The target is a polymerase nucleotidyl transferase domain-containing protein from Fusobacteriaceae.

Target sequence: MNKNEILKKLKENKNIFEEYGVEKIGLFGSYAFGKETSESDIDILIKLKKDKMYKNYCKTKYFLEDLFHKDIDLITINQFEQEYKTKVARDNRDKIRKEILESVIYV

Starting nanobody (VHH), numbered sequentially along the chain: QLQLVESGGGLVQAGGSLRLSCTASGSTHDMGWFRQGPGKEREFVAVIILRNFMIYYVDSVKGRFTISRDNAKNTLYLQMNSLKSEDTAVYYCAAPGYKSYRVAYWGKGTRVTVSS

Modelled complex:
Amino acid sequence: MNKNEILKKLKENKNIFEEYGVEKIGLFGSYAFGKETSESDIDILIKLKKDKMYKNYCKTKYFLEDLFHKDIDLITINQFEQEYKTKVARDNRDKIRKEILESVIYV
Amino acid sequence: QLQLVESGGGLVQAGGSLRLSCTASGSTHDMGWFRQGPGKEREFVAVIILRNFMIYYVDSVKGRFTISRDNAKNTLYLQMNSLKSEDTAVYYCAAPGYKSYRVAYWGKGTRVTVSS
């Protein structure tokens, strides 16, 4: 399964993601760069409505794992908006955000 | 089969602090805390997802509780500050099952009682 097939399936299921409170969804990481291996997880970025975020995160993750028959690394944009108390945590957040935003392909 | 062992519960005055620990018998990428107060259903408290990357809290504990984990020791922590009587509950360590769509592994729980 390649980048284009993943993006197509994400687009086809936008109504279901909206029901789960997903406001934005995109592919990032090795699949987005075309550098995936057979052992690569599929990396998905979402933005969730604030209401029932953990429950909706779980519903979205379960649906994606069933859709692709693979483990999904599901990350929320909401995590980057969180305030972190230490410089180490803030620097790590910023590094991860940059890496994701450089590759992400929204549908 | 993952085993989860909690410790650190006890009796504390309102406004006080406690630190809960949970040691897992093996590696898992998600771990969290749930609690069950007297006469209530078990409710979500906090979770760490993708090791330490994403953290969620129930609104009632934000700013007061801090979840963390030591991945090398397979140990999850909950630092509980500014405790209120409403925080009185049995606290359960939790980890997802094979598909991570539900909690499949529960600890025995550790009791926290917050007195006024």

None of these binders has been made or assayed, so all structures and outcomes are computed predictions.

## Trial 1

Benchmarked against the starting design, the F53Y and S100W variant ranks lower for predicted binding. The substitutions add a hydroxyl to one aromatic ring and replace a small serine with a bulky indole. Neither binder can be placed reliably on the target, so contacts cannot explain the difference. The starting sequence remains the working design.

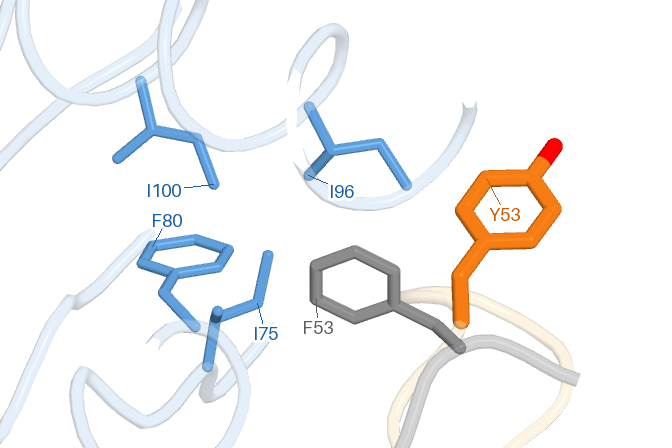
F53Y with target I75, F80, I96 and I100, showing the old side chain in gray, the new in orange and target residues in blue. Dashes in these pictures mark polar contacts in a single prediction; the text counts only contacts that most of the models share.

## Trial 2

After M54Q, P96K and Y98G, the binder is predicted to bind far more tightly, and a defined pose emerges. Binder Q54 hydrogen-bonds to the backbone of target L74 and T76 and to the T76 side chain, while resting against I75 and Q79. Unlike methionine, its amide can both donate and accept hydrogen bonds, which suits an exposed strand. Binder K96 hydrogen-bonds to target Y62, and G98 makes no lasting contact. The trial does not separate their contributions, and all three enter the working design.

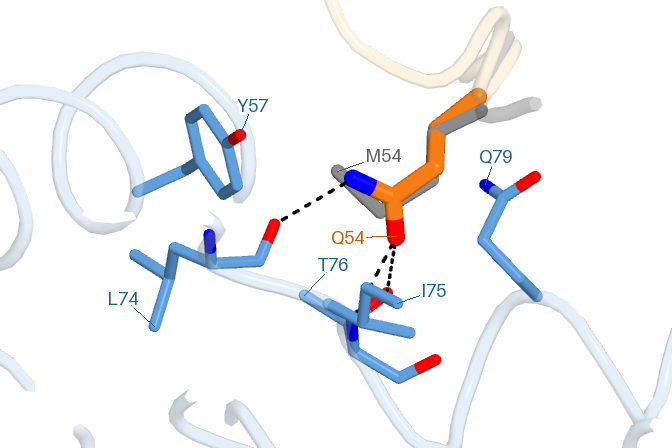
M54Q with target Y57, L74, I75, T76 and Q79.

## Trial 3

The variant assessed here carries D30Y, Q54H and K96M, and its predicted binding is far weaker than that of the working design. No reliable pose remains. Each replaced residue is a hydrogen-bonding partner: D30 for target Y54, Q54 for the target strand and K96 for target Y62. Disturbing these together may leave too little to orient the binder.

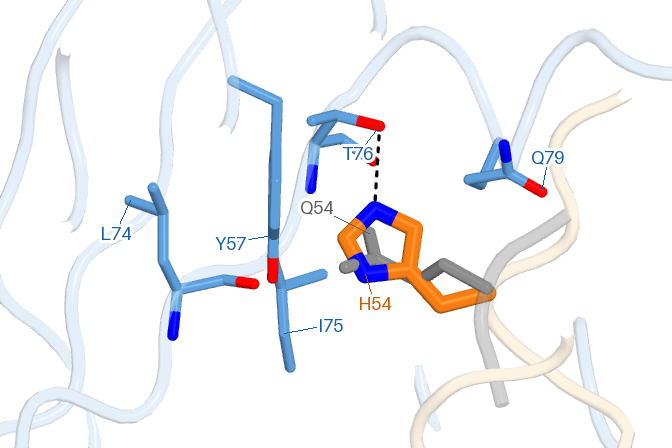
Q54H with target Y57, L74, I75, T76 and Q79.

## Trial 4

Engineered into the working design, Q54M and K96P greatly loosen predicted binding. These reversions remove the amide that meets the target strand and the amine that reaches target Y62, and the pose becomes uncertain again. Only Y98G now distinguishes the variant from the start, so that substitution alone is insufficient to establish the modelled interface.

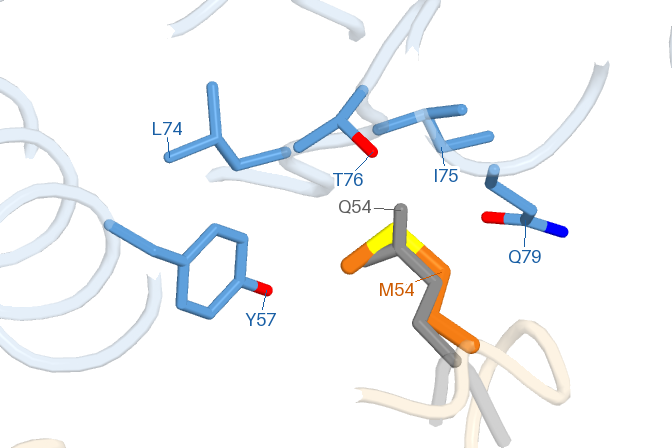
Q54M with target Y57, L74, I75, T76 and Q79.

## Trial 5

Introducing I55S, Y56V and R102V is expected to lower binding sharply. In the working design, the I55 backbone hydrogen-bonds to target Q79, and Y56 lies against target M53 and T76, hydrogen-bonding to the latter. Binder R102 rests on target Y62, bonds to its backbone and forms salt bridges with E65 and D66. Valine offers neither the reach nor the polarity for these roles, but the variant has no dependable pose from which to apportion the loss.

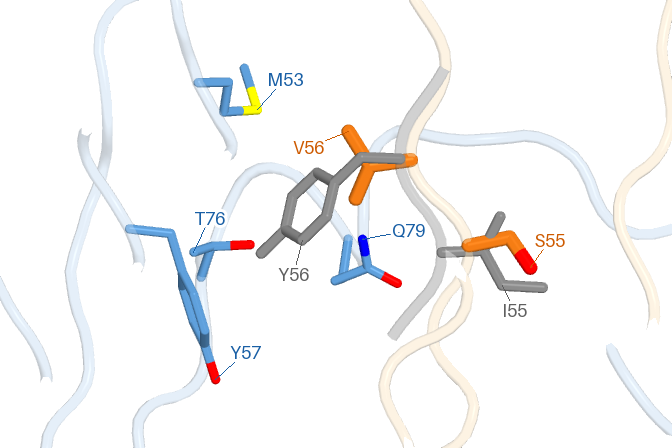
Y56V and I55S, with the variant laid onto the earlier design's pose, beside target M53, Y57, T76 and Q79.

## Trial 6

Compared with the working design, the V47Y, K96V and R102M variant ranks far lower for predicted binding, and its placement is unresolved. Binder V47 normally sits against target Y54, where a tyrosine might be crowded. The other substitutions remove the positive groups facing target Y62, E65 and D66, plausibly weakening the hold on that helix.

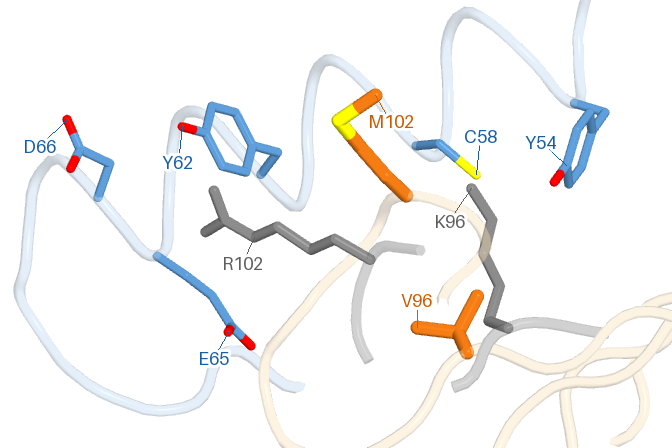
R102M and K96V with target Y54, C58, Y62, E65 and D66.

## Trial 7

After D30I, I55E and R102E, the binder is predicted to bind far more loosely, with no settled pose. Isoleucine cannot reproduce the side-chain hydrogen bond from binder D30 to target Y54, and I55E adds a charge near target Q79. R102E would put a carboxylate opposite target E65 and D66, making repulsion a reasonable, though unisolated, explanation.

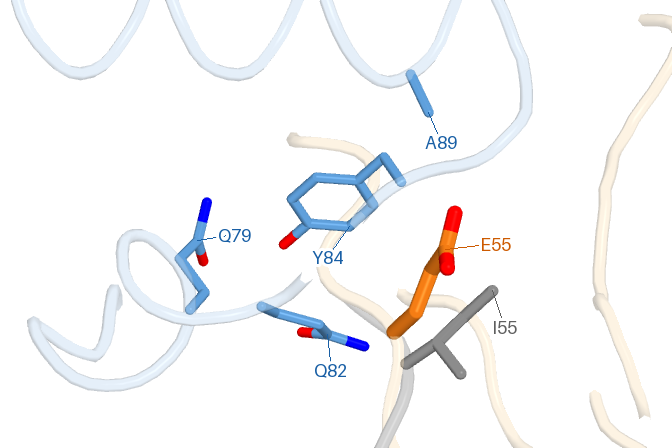
I55E with target Q79, Q82, Y84 and A89.

## Trial 8

For the D30E, K96P and K99R variant, computed binding is about on par with that of the working design, which is retained. Binder E30 keeps the hydrogen bond to target Y54, P96 loses the one to target Y62, and R99 only grazes target E65 and D66. Elsewhere, binder Y56 gains contact with target Y54 as I49 loses it, and R102 gives up its salt bridges.

Those bridges and the K96 bond thus appear dispensable in this setting. Since proline is tolerated here, the loss in trial 4 probably owes more to Q54M.

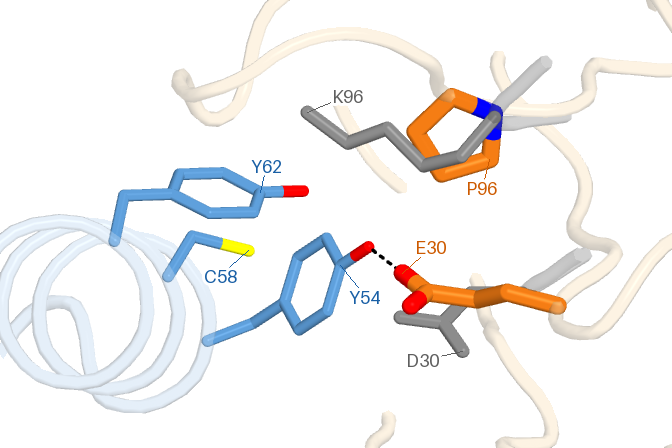
D30E and K96P with target Y54, C58 and Y62.

## Trial 9

Built into the working design, S100R and A104Y tighten predicted binding. Neither original residue has a persistent target contact. Binder Y104 now hydrogen-bonds to target Y54, which also gains packing from binder Y56 while losing its contacts with D30 and I49. Binder R100 merely brushes target E65 and H69, although its charge may suit this acidic region. Both substitutions are carried forward.

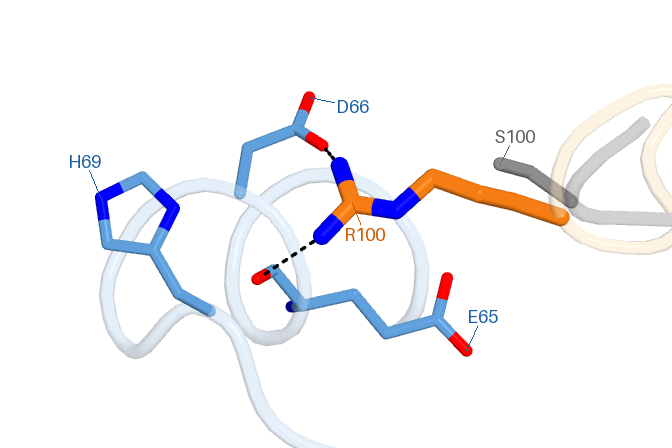
S100R with target E65, D66 and H69.

## Trial 10

Introducing K99R and Y101S is expected to raise binding. Whereas binder K99 has no stable partner, R99 lies against target D71 and forms a salt bridge with it, a pairing well suited to arginine's flat guanidinium group. Binder position 101 only skims target Y62 as either tyrosine or serine. The bridge offers a plausible explanation, though removing the ring may also matter, and both substitutions are kept.

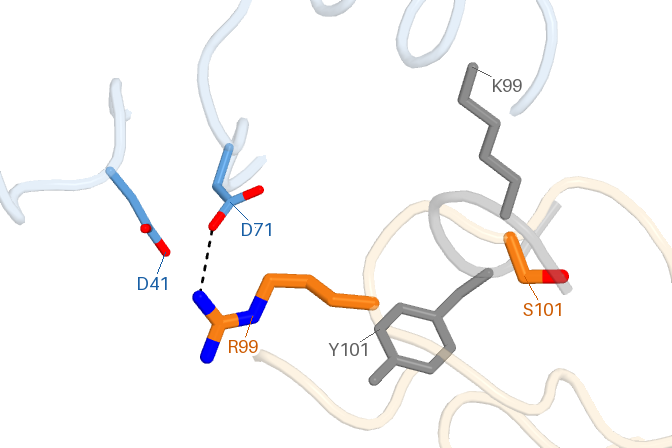
K99R and Y101S, with the old binder laid onto the new pose, beside target D41 and D71.

## Trial 11

Benchmarked against the working design, the N52F, I55Q and R102H variant ranks lower for predicted binding. Binder N52 hydrogen-bonds to target D73 and the L74 backbone, whereas F52 offers only nonpolar contact with target I75 and I96. Binder H102 stays against target Y62 and hydrogen-bonds to E65, but lacks arginine's salt bridges. Binder R99 also loses its bridge to target D71, and Q54 its bond to the target T76 side chain.

New hydrogen bonds, including one from the Q55 backbone to target Q82, apparently fail to compensate, and the variant is set aside.

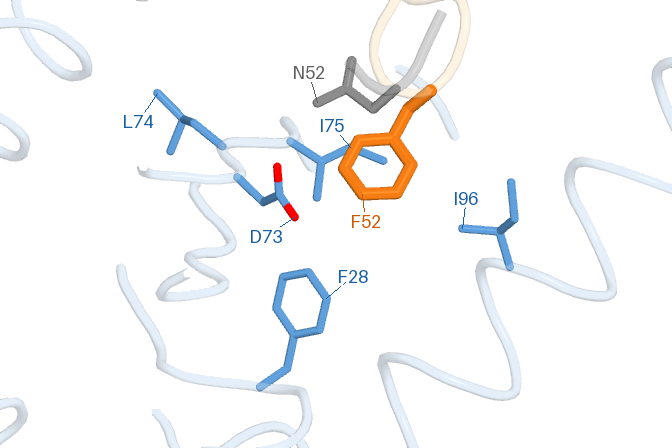
N52F with target F28, D73, L74, I75 and I96.

## Trial 12

After D30E, I55H and G97E, the binder is predicted to bind more tightly. Binder I55 engages target Q79 only through its backbone. H55 keeps that bond, adds hydrogen bonds to target Q82 and the E83 backbone, and lies against Q82 and Y84, so its polar ring appears well matched to this loop. The longer E30 reaches target Y54, with which D30 has lost contact, while E97 finds no regular partner.

Nearby, binder F53 settles against target Y84, V88 and A89, although R51 releases target D73 and N52 loses its bond to the target L74 backbone. All three substitutions join the working design, with their individual effects unresolved.

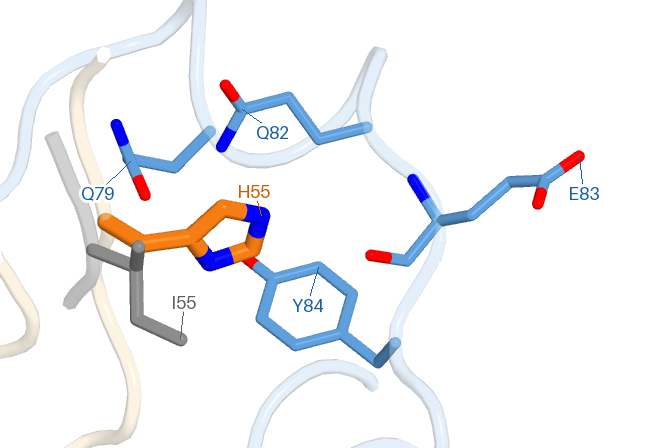
I55H with target Q79, Q82, E83 and Y84.

## Trial 13

The variant assessed here carries Q54T and R102Y, and its predicted binding is far weaker than that of the working design. Binder T54 hydrogen-bonds to target Q79 but seems too short to reach the backbone of L74 and T76. Binder Y102 retains packing against target Y62 without any of arginine's polar contacts. Neighbouring H55 and Y56 on the binder also lose hydrogen bonds, and a restored bridge from R51 to target D73 does not rescue the variant.

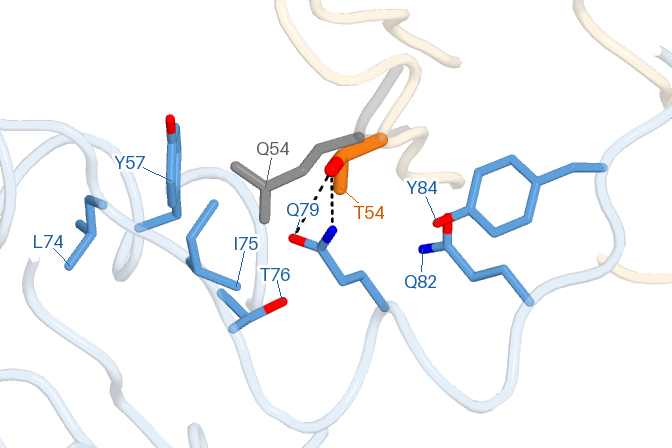
Q54T with target L74, I75, T76, Q79 and nearby residues.

## Trial 14

Engineered into the working design, F53L, R100H and R102Q greatly loosen modelled binding. Binder F53 spans target Y84, V88, A89 and N92, of which leucine keeps only A89. Binder R100 by now forms a salt bridge with target D71 and bonds to the K70 backbone; histidine exchanges these for hydrogen bonds to E65 and D71. Binder Q102 simply rests on target Y62. Both reduced packing and lost charge pairing probably contribute.

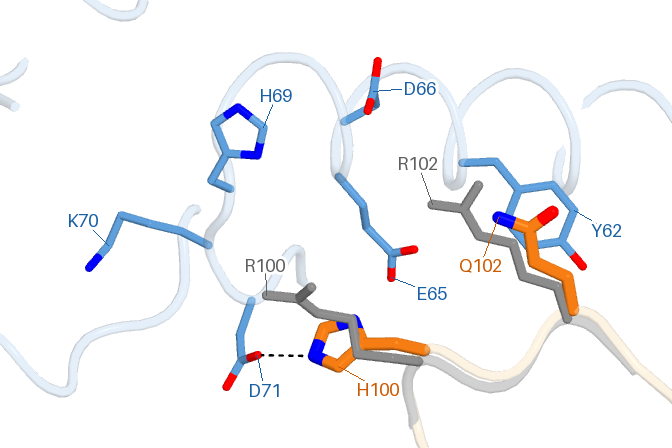
R100H and R102Q with target Y62, E65, D66, H69, K70 and D71.

## Trial 15

Introducing H55E, R99Y and R102W is expected to lower binding substantially. Binder E55 keeps only the backbone bond to target Q79, abandoning the Q82 to Y84 loop. Binder Y99 and W102 still lie against target D71 and Y62, respectively, but the arginines' salt bridges to target D41, D71, E65 and D66 disappear. Aromatic bulk seems a poor replacement for positive charge on this surface.

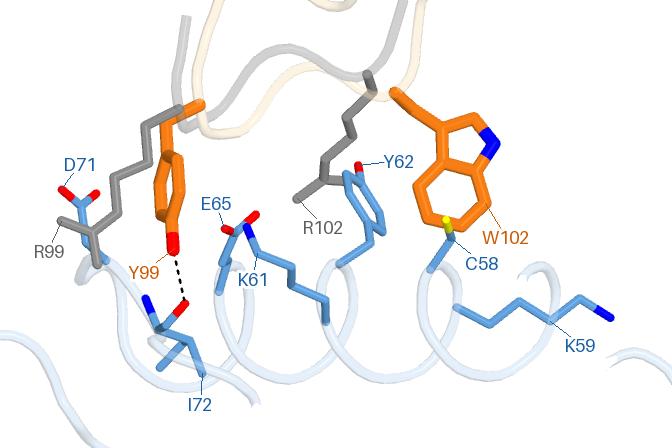
R99Y and R102W with target K61, Y62, E65, D71 and nearby residues.

## Trial 16

Set against the working design, the F53G and S101T variant ranks lower for predicted binding. Glycine removes the ring that covers target Y84, V88, A89 and N92, leaving a glancing contact with Y84. Binder position 101 remains at the fringe of target Y62 with either side chain. Lost aromatic packing is therefore the likelier cause, perhaps compounded by glycine's flexibility.

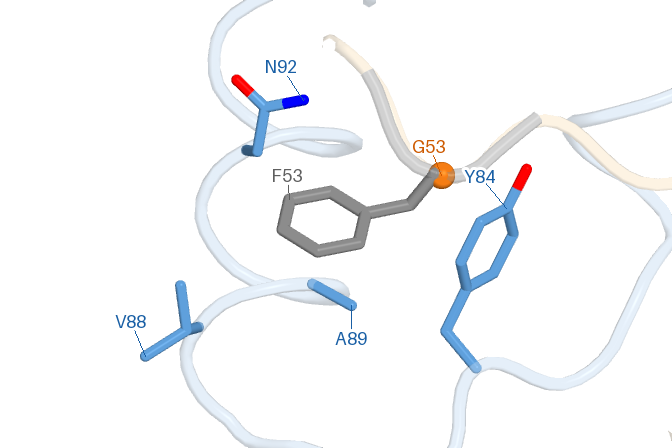
F53G with target Y84, V88, A89 and N92.

## Trial 17

After Q54I and H55N, the binder is predicted to bind far more loosely. Binder I54 touches target Q79 but has no polar side chain to offer the backbone of L74 and T76. Binder N55 scarcely reaches target Q82, and F53 withdraws from target Y84, V88 and A89. Although binder R51 regains its bridge to target D73, the spreading losses suggest that these adjacent binder residues hold one another in place.

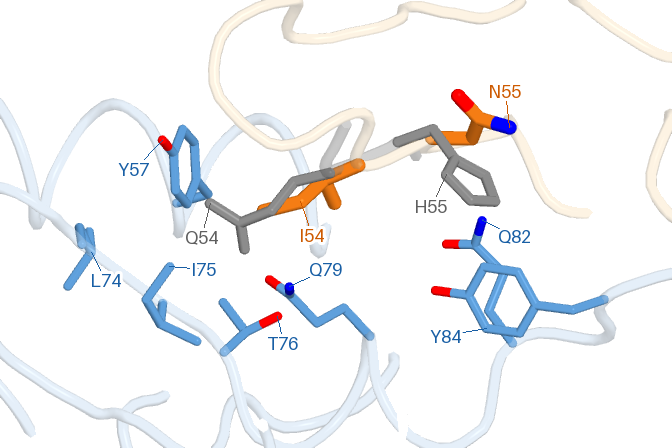
Q54I and H55N with target Y57, L74, I75, T76, Q79, Q82 and Y84.

## Trial 18

For the N52Y and Q54I variant, computed binding is far weaker than that of the working design. Binder Y52 preserves a hydrogen bond to target D73 and adds packing against D73, I75 and I96, but loses the backbone bond to target N92. Binder I54 again forfeits the strand hydrogen bonds, and F53 again loses much of its packing as R51 returns to target D73. This recurrence implicates Q54I, although it is never tried alone.

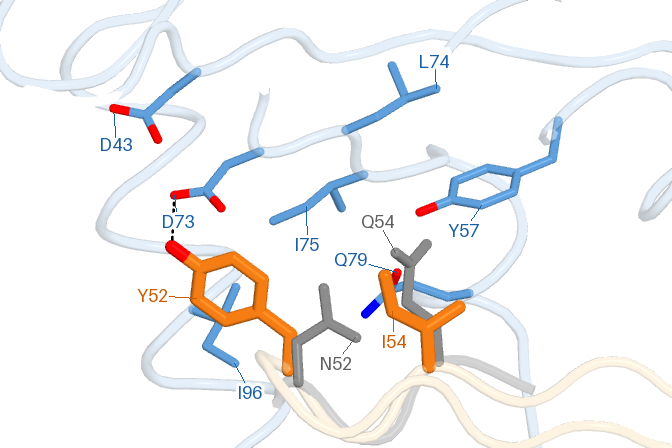
N52Y and Q54I with target D73, L74, I75, Q79, I96 and nearby residues.

## The final design and what the predictions favor

The best design overall is that of trial 12, which ranks far above the start for predicted binding and has a confidently modelled interface. It carries D30E, M54Q, I55H, P96K, G97E, Y98G, K99R, S100R, Y101S and A104Y.

Final sequence: QLQLVESGGGLVQAGGSLRLSCTASGSTHEMGWFRQGPGKEREFVAVIILRNFQHYYVDSVKGRFTISRDNAKNTLYLQMNSLKSEDTAVYYCAAKEGRRSRVYYWGKGTRVTVSS

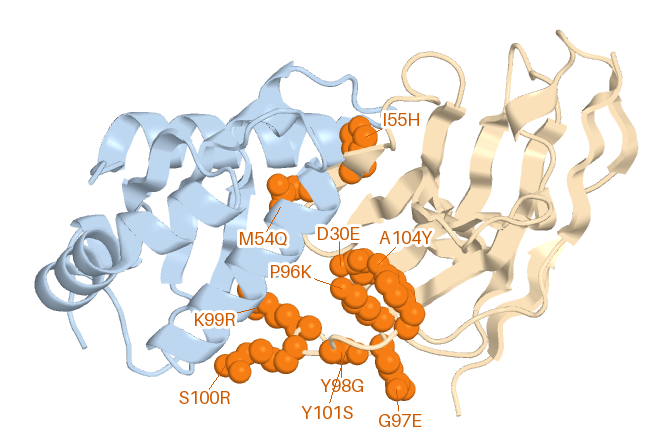
The whole final complex, with the target in pale blue, the binder in pale orange and side chains that differ from the start as orange spheres.

Because the substitutions come in groups, preferences at single positions remain inferences. The predictions chiefly favor a closely fitted segment at binder positions 52 to 56. Glutamine at 54 supplies an amide long enough to reach the backbone of target L74 and T76. Around it, the favored residues are a small polar side chain at 52 for target D73, phenylalanine at 53 for target Y84, V88 and A89, histidine at 55 for the target's Q82 to Y84 loop, and tyrosine at 56 for target T76 and its surroundings.

The predictions also favor arginines at binder positions 99, 100 and 102, facing the acidic target residues D41, D71, E65 and D66. Target Y54 is best met by hydrogen-bonding partners at binder positions 30 and 104, supported by nonpolar F44 and V47. Binder position 96 appears more tolerant, and 97, 98 and 101 make little direct contact. The changes to avoid are replacing the amide at 54, shrinking the ring at 53, placing a bulky aromatic at 52 or an acid at 55, and exchanging the arginines for neutral or acidic residues, even where packing is preserved.